Designing a minibinder against Staphylococcus aureus ArcR

The surface that our binder covers on ArcR, an HTH-type transcriptional regulator from Staphylococcus aureus, is mostly helical. It offers a patch of phenylalanine and leucine side chains, bordered by charged and polar ones. The binder has 72 residues and three helices.

Target sequence: MTENFILGRNNKLEHELKALADYINIPYSILQPYQSECFVRHYTKGQVIYFSPQESSNIYFLIEGNIIREHYNQNGDVYRYFNKEQVLFPISNLFHPKEVNELCTALTDCTVLGLPRELMAFLCKANDDIFLTLFALINDNEQQHMNYNMALTSKFAKDRIIKLFCHLCQTVGYDQDEFYEIKQFLTIQLMSDMAGISRETAGHIIHELKDEKLVVKDHKNWLVSKHLFNDVCV

Starting binder: MSIEEERIERLARQFLPNLKEYAPIFLEVDPDPEGIKDLVERLIKLAKDPFQRKVYERMLEMVEEEERREGR

Modelled complex:
């Protein structure tokens, strides 16, 4: 009896694995043999992608959409960071497995490629170009944390909001020539929470920025002029 | 020192020790000083923008400074 059923394996993950291969700068042929260890999942806005605070058994590649990753401390304070497609996450535990308290949630509809964390670690050991690429990506993440931290050190609330927009444009903004587009998940409440100011203060500042045509809300998305950042160095 | 130069110095001082810590764990080789230098030179080629390149170039300078200090 033949085992060649049409219900058998095919290259249904080829698109996603090619995207990952391009991201880590390797040939798709290196990933193709491991297709059966990988999976694709679809999430709708608001769905939790993971909440494994002990350890992550998977690493994920965001094919499409926006996510928020939230770290909670012992006091319940939350540190938030955002990603748009195409990014590996959570990547920091790849080199030093440690306990993490991170909740990852879809901010938009998302398509995610998942693979075992240890498969990625094995690939790093097999190819030091992969290791260096992932090391550089961790450094990019640290730079984004520094940018957000710099926003929080500003004495004046308007400066905080401007720098926060810069950070959001760099992490979840879509480049539209003279401005960035940030999708509708962004609210005045979220910005006020992140900036550590009242919703009323954030609302007044954003209104001023709208009057100056530096920020526009268009059909629920945000359009943020690149001119907003000329005075704020990042 | 400019604000940009201060940021470059701070990041380089963070990234170089991390590289020295992670490389031997994942490459299964303890890179000597020349091995670390080679890894940094390859990171420079991977830099995605001029600021990131300056950070990695500063890391290379730090490795070379360490070599001079030890070879005194």
């Amino acid at each position: 009896m033949t085992e060649n059923f049409i219900l058998g394996r095919n290259n249904k993950l080829e698109h996603e694995l090619k995207a990952l291969a391009d991201y880590i700068n390797i040939p798709y042929s290196i990933l193709q043999p491991y297709q059966s260890e990988c999976f694709v999942r679809h999430y709708t806005k608001g769905q939790v992608i993971y909440f494994s605070p002990q350890e992550s058994s998977n690493i994920y590649f965001l094919i499409e959409g926006n996510i928020i990753r939230e770290h909670y401390n012992q006091n319940g304070d939350v540190y938030r960071y955002f990603n748009k497609e195409q990014v590996l996450f959570p990547i920091s535990n790849l080199f030093h497995p440690k306990e993490v308290n991170e909740l990852c949630t879809a901010l938009t509809d998302c398509t995610v490629l998942g693979l075992p964390r240890e498969l990625m670690a094995f690939l790093c050991k097999a190819n030091d170009d992969i290791f260096l690429t992932l090391f550089a990506l961790i450094n990019d993440n640290e730079q984004q944390h520094m940018n957000y931290n710099m926003a929080l050190t500003s004495k004046f609330a308007k400066d905080r909001i401007i720098k926060l927009f810069c950070h959001l444009c760099q992490t979840v903004g879509y480049d539209q020539d003279e401005f960035y587009e940030i999708k509708q998940f962004l609210t005045i409440q979220l910005m006020s929470d992140m900036a550590g100011i009242s919703r009323e203060t954030a609302g007044h500042i954003i209104h001023e920025l709208k009057d100056e045509k530096l920020v526009v809300k268009d059909h629920k998305n945000w359009l943020v002029s690149k001119h907003l950042f000329n005075d704020v160095c990042v | 020192m400019s604000i940009e130069e201060e940021r470059i110095e701070r990041l380089a001082r963070q990234f170089l020790p991390n590289l020295k810590e992670y490389a031997p764990i994942f490459l299964e080789v303890d890179p000597d000083p020349e091995g670390i230098k080679d890894l940094v030179e390859r990171l420079i080629k991977l830099a995605k923008d001029p600021f990131q390149r300056k950070v990695y170039e500063r890391m290379l300078e730090m490795v070379e400074e360490e070599e001079r200090r030890e070879g005194r």

At the outset, binder helices 1 and 2 cover the target's Phe131, Leu132 and Phe135, while helix 3 meets its polar Asn139, Asp140 and Gln143. Each mutant is made from the template, meaning the best design so far. All structures are computed, and every effect is judged from calculated interface scores, with nothing measured in the laboratory.

1. What happens when we change Glu70 to Asn in binder helix 3? Predicted affinity is essentially unchanged, and the template stays. Neither side chain keeps any lasting contact with ArcR, so the negative charge here appears dispensable.

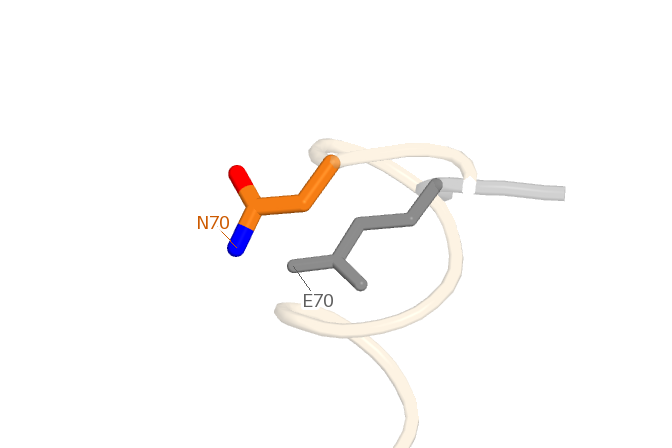
Glu70 to Asn, with no target residue near enough to draw; close-ups show old side chains in gray, new ones in orange and target residues in blue. Each close-up shows one of several predicted models, with close polar atoms joined by dashes; the text counts only contacts that most of the models share.

2. How about Leu19 to Phe in helix 1, with Leu46 to Met in helix 2? Predicted affinity falls sharply, and the mutant is dropped. In the template, Leu19 rests against the target's Phe131 and Phe135, and Leu46 against its Leu132. The mutant cannot be placed reliably on ArcR. A rigid ring at position 19 may crowd the hydrophobic patch, though that mutation is not tested alone.

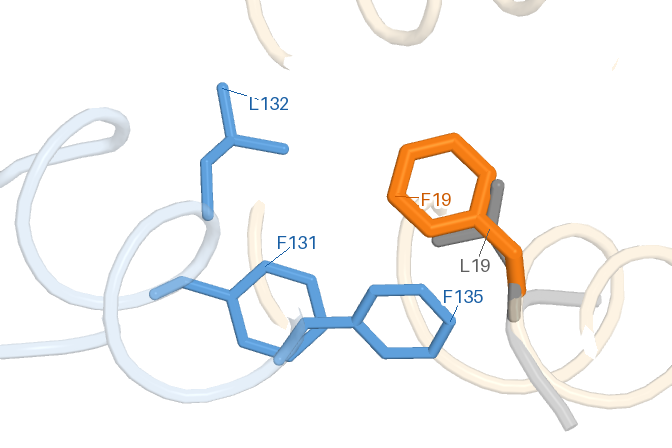
Leu19 to Phe, with target residues Phe131, Leu132 and Phe135.

3. What do we get from Phe26 to Tyr in helix 1 and Arg42 to Lys in helix 2? The mutant is level with the template by the score and is not kept. Tyr26 retains much of the old ring's packing and adds a hydrogen bond to the backbone of the target's Phe95. Arg42 forms salt bridges with the target's Asp128 and Asp129, whereas lysine pairs only with Asp128. A gain and a loss may be cancelling.

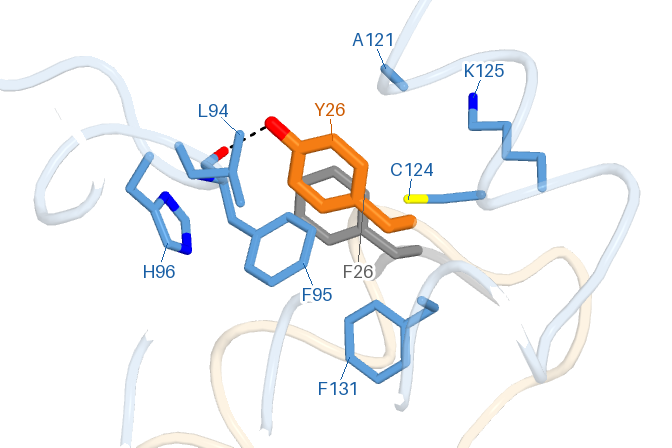
Phe26 to Tyr, among target residues including Phe95, Cys124 and Phe131.

4. And if Phe26 to Tyr is paired with Leu46 to Met? Predicted affinity rises, and this mutant becomes the template. The tyrosine again bonds to the backbone of ArcR's Phe95, while the longer, flexible methionine keeps the contact with its Leu132 and also reaches Thr133. Either could contribute, and we cannot divide the credit.

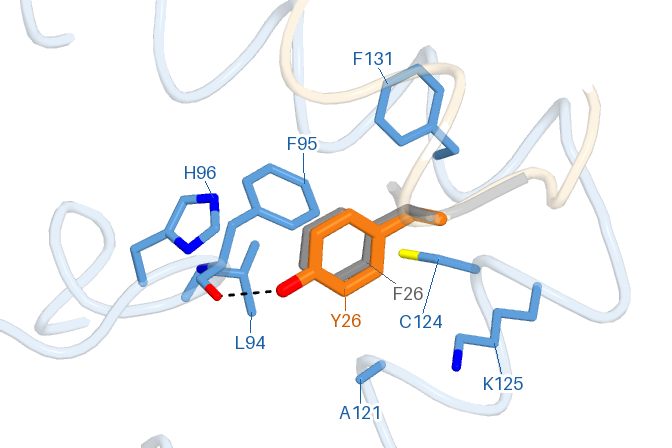
Phe26 to Tyr, near target residues including Phe95, Ala121 and Phe131.

5. What follows from Glu21 to Gln and Tyr26 to Asp in helix 1, together with Arg42 to Val? These are expected to hurt badly, so the template stands. The binder's Glu21 only grazes the target's His96, but Tyr26 lies against the target's phenylalanines and Arg42 pairs with its aspartates. No dependable binding arrangement emerges for the mutant. A likely reading is that aspartate brings charge to a greasy site just as valine removes the salt bridges.

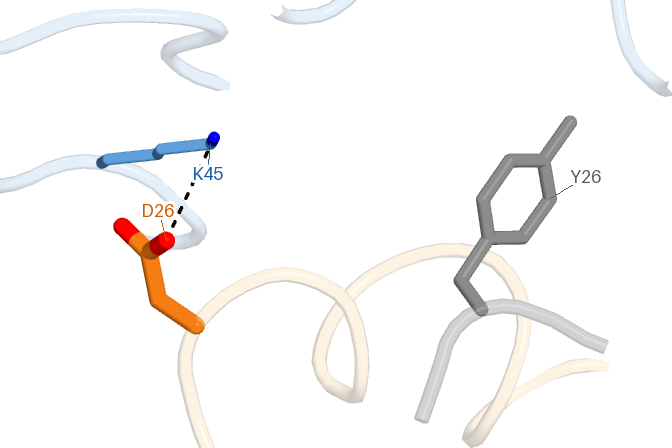
Tyr26 to Asp, with the old binder overlaid on the new pose and target Lys45 drawn.

6. How does the binder fare with Ala23 to Phe in helix 1 and Phe51 to His in helix 3? It is inferior by the score, and we keep neither mutation. Phe23 touches the target's Phe131, as alanine does. His51 replaces packing against the target's Gln143 with a hydrogen bond and also meets its Val234. Elsewhere, bonds to the target's His96 appear, but binder Tyr22 loses target Phe95 and binder Gln52 loses target Asp140. The new bonds perhaps fail to repay that rearrangement.

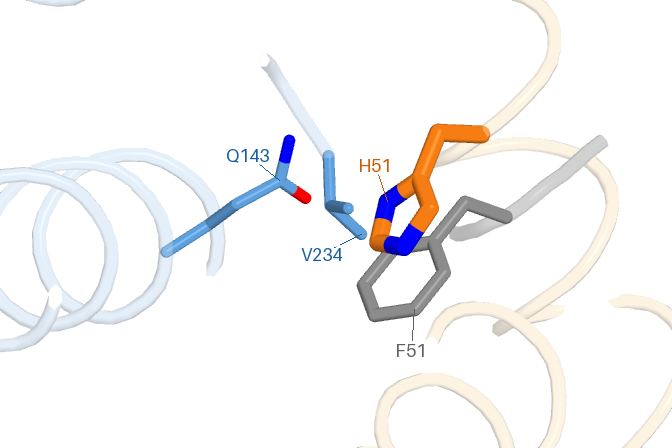
Phe51 to His, with target residues Gln143 and Val234.

7. What if we return Tyr26 to Phe and change Glu28 to Gly in the following loop? Predicted affinity hardly moves, and the template is retained. Phe26 loses the backbone hydrogen bond but still lies against the target's Phe95 and Phe131. Glycine gives up the salt bridge to the target's Lys125. New hydrogen bonds from binder Asn18 and Tyr22 to target Glu142 may compensate.

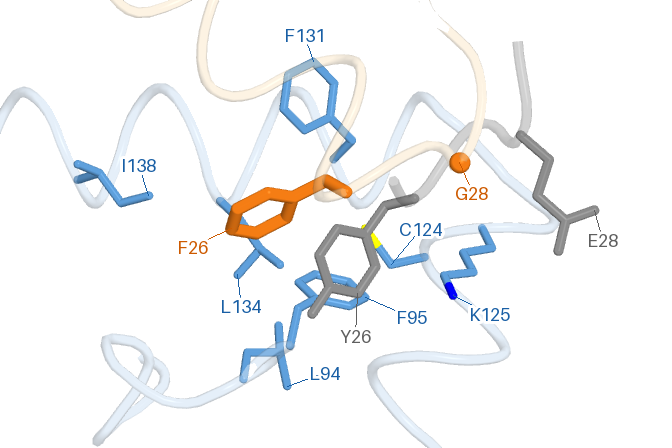
Tyr26 to Phe and Glu28 to Gly, with target residues including Phe95, Lys125 and Phe131.

8. Where do Asn18 to Phe and Tyr26 to Phe in helix 1, plus Leu39 to Phe in helix 2, take us? Predicted affinity is far lower, and the mutant is set aside. In the template, Asn18 touches the target's Phe135 and Leu39 its Leu132; the mutant's placement is uncertain. Since Phe26 is tolerated in other designs, suspicion falls on the added bulk at position 18 or 39.

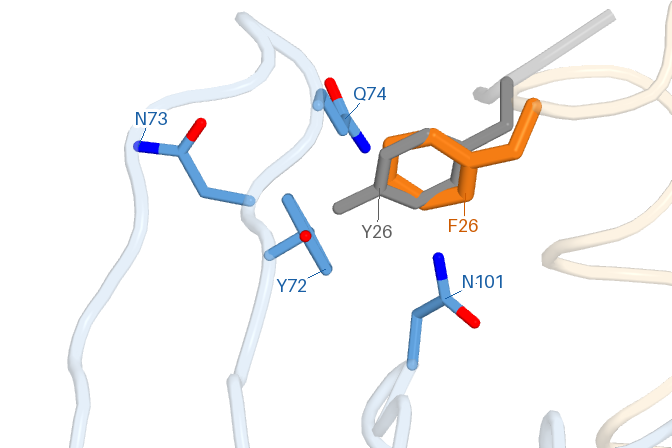
Tyr26 to Phe, with the old binder overlaid on the new pose beside target Tyr72, Asn73, Gln74 and Asn101.

9. What would you expect from Ile3 to Pro, early in helix 1, with Tyr26 to Phe and Met46 to Leu? The score shows no real difference, so the template continues. Position 3 has no stable contact with ArcR in either form. The reversions remove the hydrogen bond to the target's Phe95 and the contact with its Thr133, although backbone bonds to its Lys125 appear. This is nearly the starting sequence, which cautions us against making too much of Tyr26 and Met46.

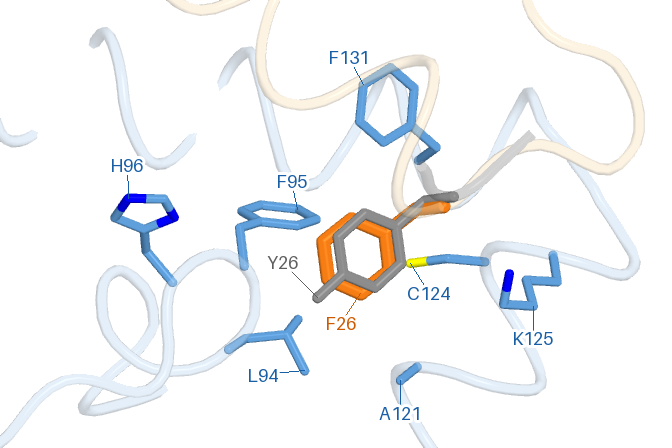
Tyr26 to Phe, with target residues including Phe95, Cys124 and Lys125.

10. What is the effect of Arg7 to Met and Leu11 to Tyr in helix 1, along with Arg42 to Lys? The combination is expected to hurt and is not carried forward. Met7 loses arginine's hydrogen bonds to the target's Asn147 and Val234 backbone, and Lys42 again misses its Asp129. Tyr11 meets the target's Gln143 and Met146, just as leucine does. The lost arginine contacts are a plausible cause, though the tyrosine may share the blame.

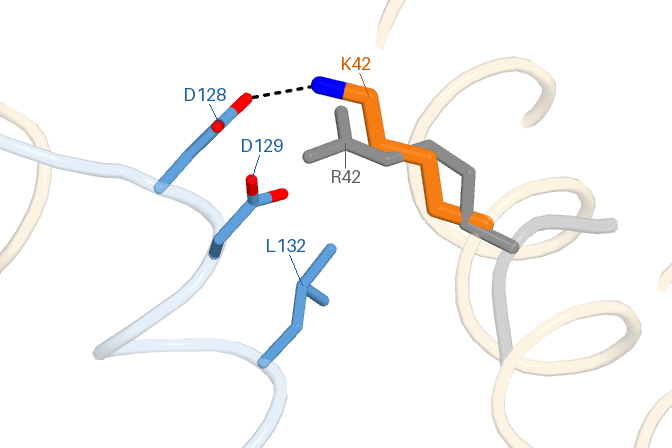
Arg42 to Lys, with target residues Asp128, Asp129 and Leu132.

11. How do Asn18 to Leu and Glu28 to Gly behave together? This mutant is far inferior by the score, leaving the template in place. There, Asn18 lies against the target's Phe135 and Glu28 pairs with its Lys125, but the mutant has no trustworthy placement to compare. Gly28 is tolerated in mutant 7, whereas both hydrophobic replacements of Asn18 accompany large losses. We may infer that position 18 prefers a small polar residue, although the contacts do not show why.

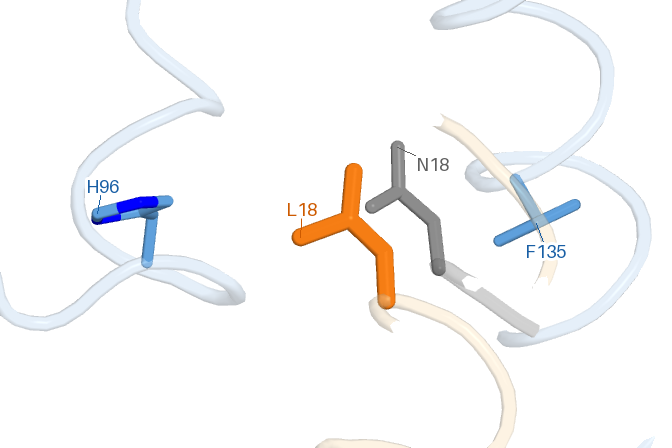
Asn18 to Leu, with target residues His96 and Phe135.

12. What comes of Leu11 to Phe, Tyr26 to Ile and Met46 to Leu? Predicted affinity is higher, and all three mutations enter the template. Phe11 presents a broader face to the same target residues, Gln143 and Met146. Ile26 forgoes the hydrogen bond but fits against the target's Phe95, Cys124 and Phe131, so a ring is not required there. Leu46 keeps target Leu132 and lets go of Thr133. A closer hydrophobic fit may explain the gain, but no mutation is isolated.

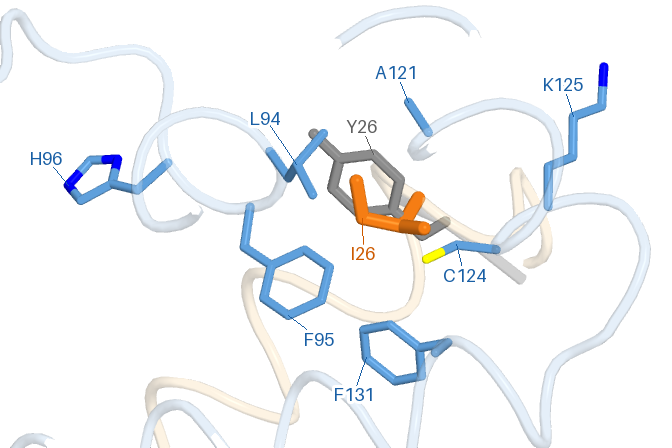
Tyr26 to Ile, with target residues including Phe95, Cys124 and Phe131.

13. What about Leu27 to Asn, Leu43 to Trp and Gln52 to Leu, one in each helix? Predicted affinity falls steeply, and none is adopted. In the template, Leu27 contacts the target's Asp128 and Phe131, Leu43 sits on its Leu132 and Phe135, and Gln52 just brushes its Asp140 and Gln143. The mutant finds no convincing position on ArcR. Asparagine may strip away hydrophobic cover, and tryptophan may be too large for the central patch.

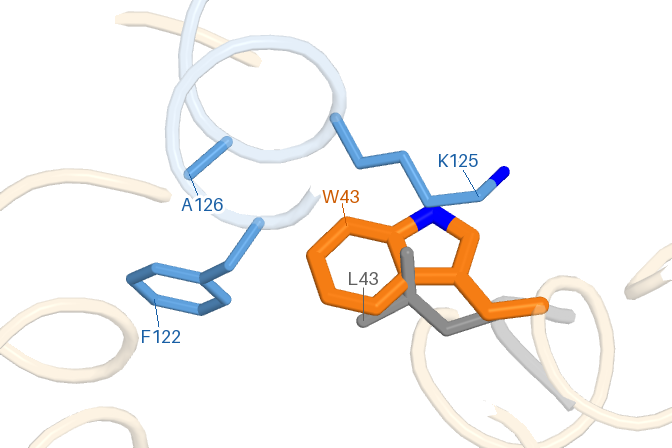
Leu43 to Trp, with the old binder overlaid on the new pose near target Phe122, Lys125 and Ala126.

14. What does Gln52 to Thr do on its own? The mutant is superior by the score and becomes the template. In place of glutamine's glancing contacts, threonine makes a hydrogen bond to the target's Gln143. Binder Phe15 also gains contact with target Glu142, while binder Lys48 loses a salt bridge to target Asp140. Here the credit belongs to one mutation, perhaps because the shorter side chain holds its polar group more steadily in place.

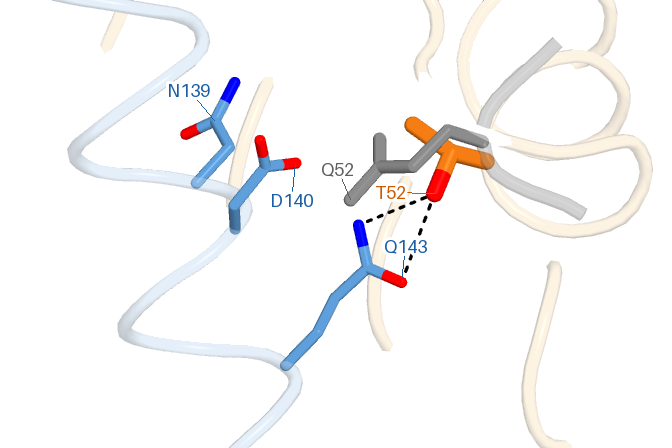
Gln52 to Thr, with target residues Asn139, Asp140 and Gln143.

Mutant 14 is the best design overall, differing from the start by Leu11 to Phe, Phe26 to Ile and Gln52 to Thr. Its predicted affinity is far higher than the starting binder's, and its interface is modelled with confidence.

Final binder: MSIEEERIERFARQFLPNLKEYAPIILEVDPDPEGIKDLVERLIKLAKDPFTRKVYERMLEMVEEEERREGR

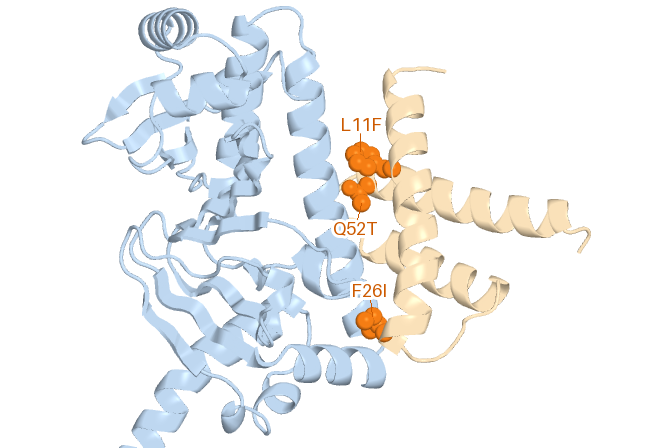
The whole final complex, with the target in pale blue, the binder in pale orange and side chains that differ from the start as orange spheres.

So what does ArcR want from a binder? The predictions favor hydrophobic side chains of moderate size over its Phe95, Phe131, Leu132 and Phe135. The binder supplies these through Leu19, Ile26, Leu27, Leu39, Leu43 and Leu46, alongside the small Ala23 and aromatic Tyr22. Position 26 accepts Phe, Tyr or Ile, and the best design lays Phe11 against the target's Met146.

Around that core, the predictions favor well-placed polar groups on the binder: Arg42 facing the target's Asp128 and Asp129, Arg7 facing its Asn147, Asn18 beside its Phe135 and, most directly supported, Thr52 facing its Gln143. They argue against large rings at binder positions 19, 23, 39 and 43, hydrophobic replacements at 18, aspartate at 26, asparagine at 27 and giving up both arginines, although each of these warnings rests on mutants carrying several changes.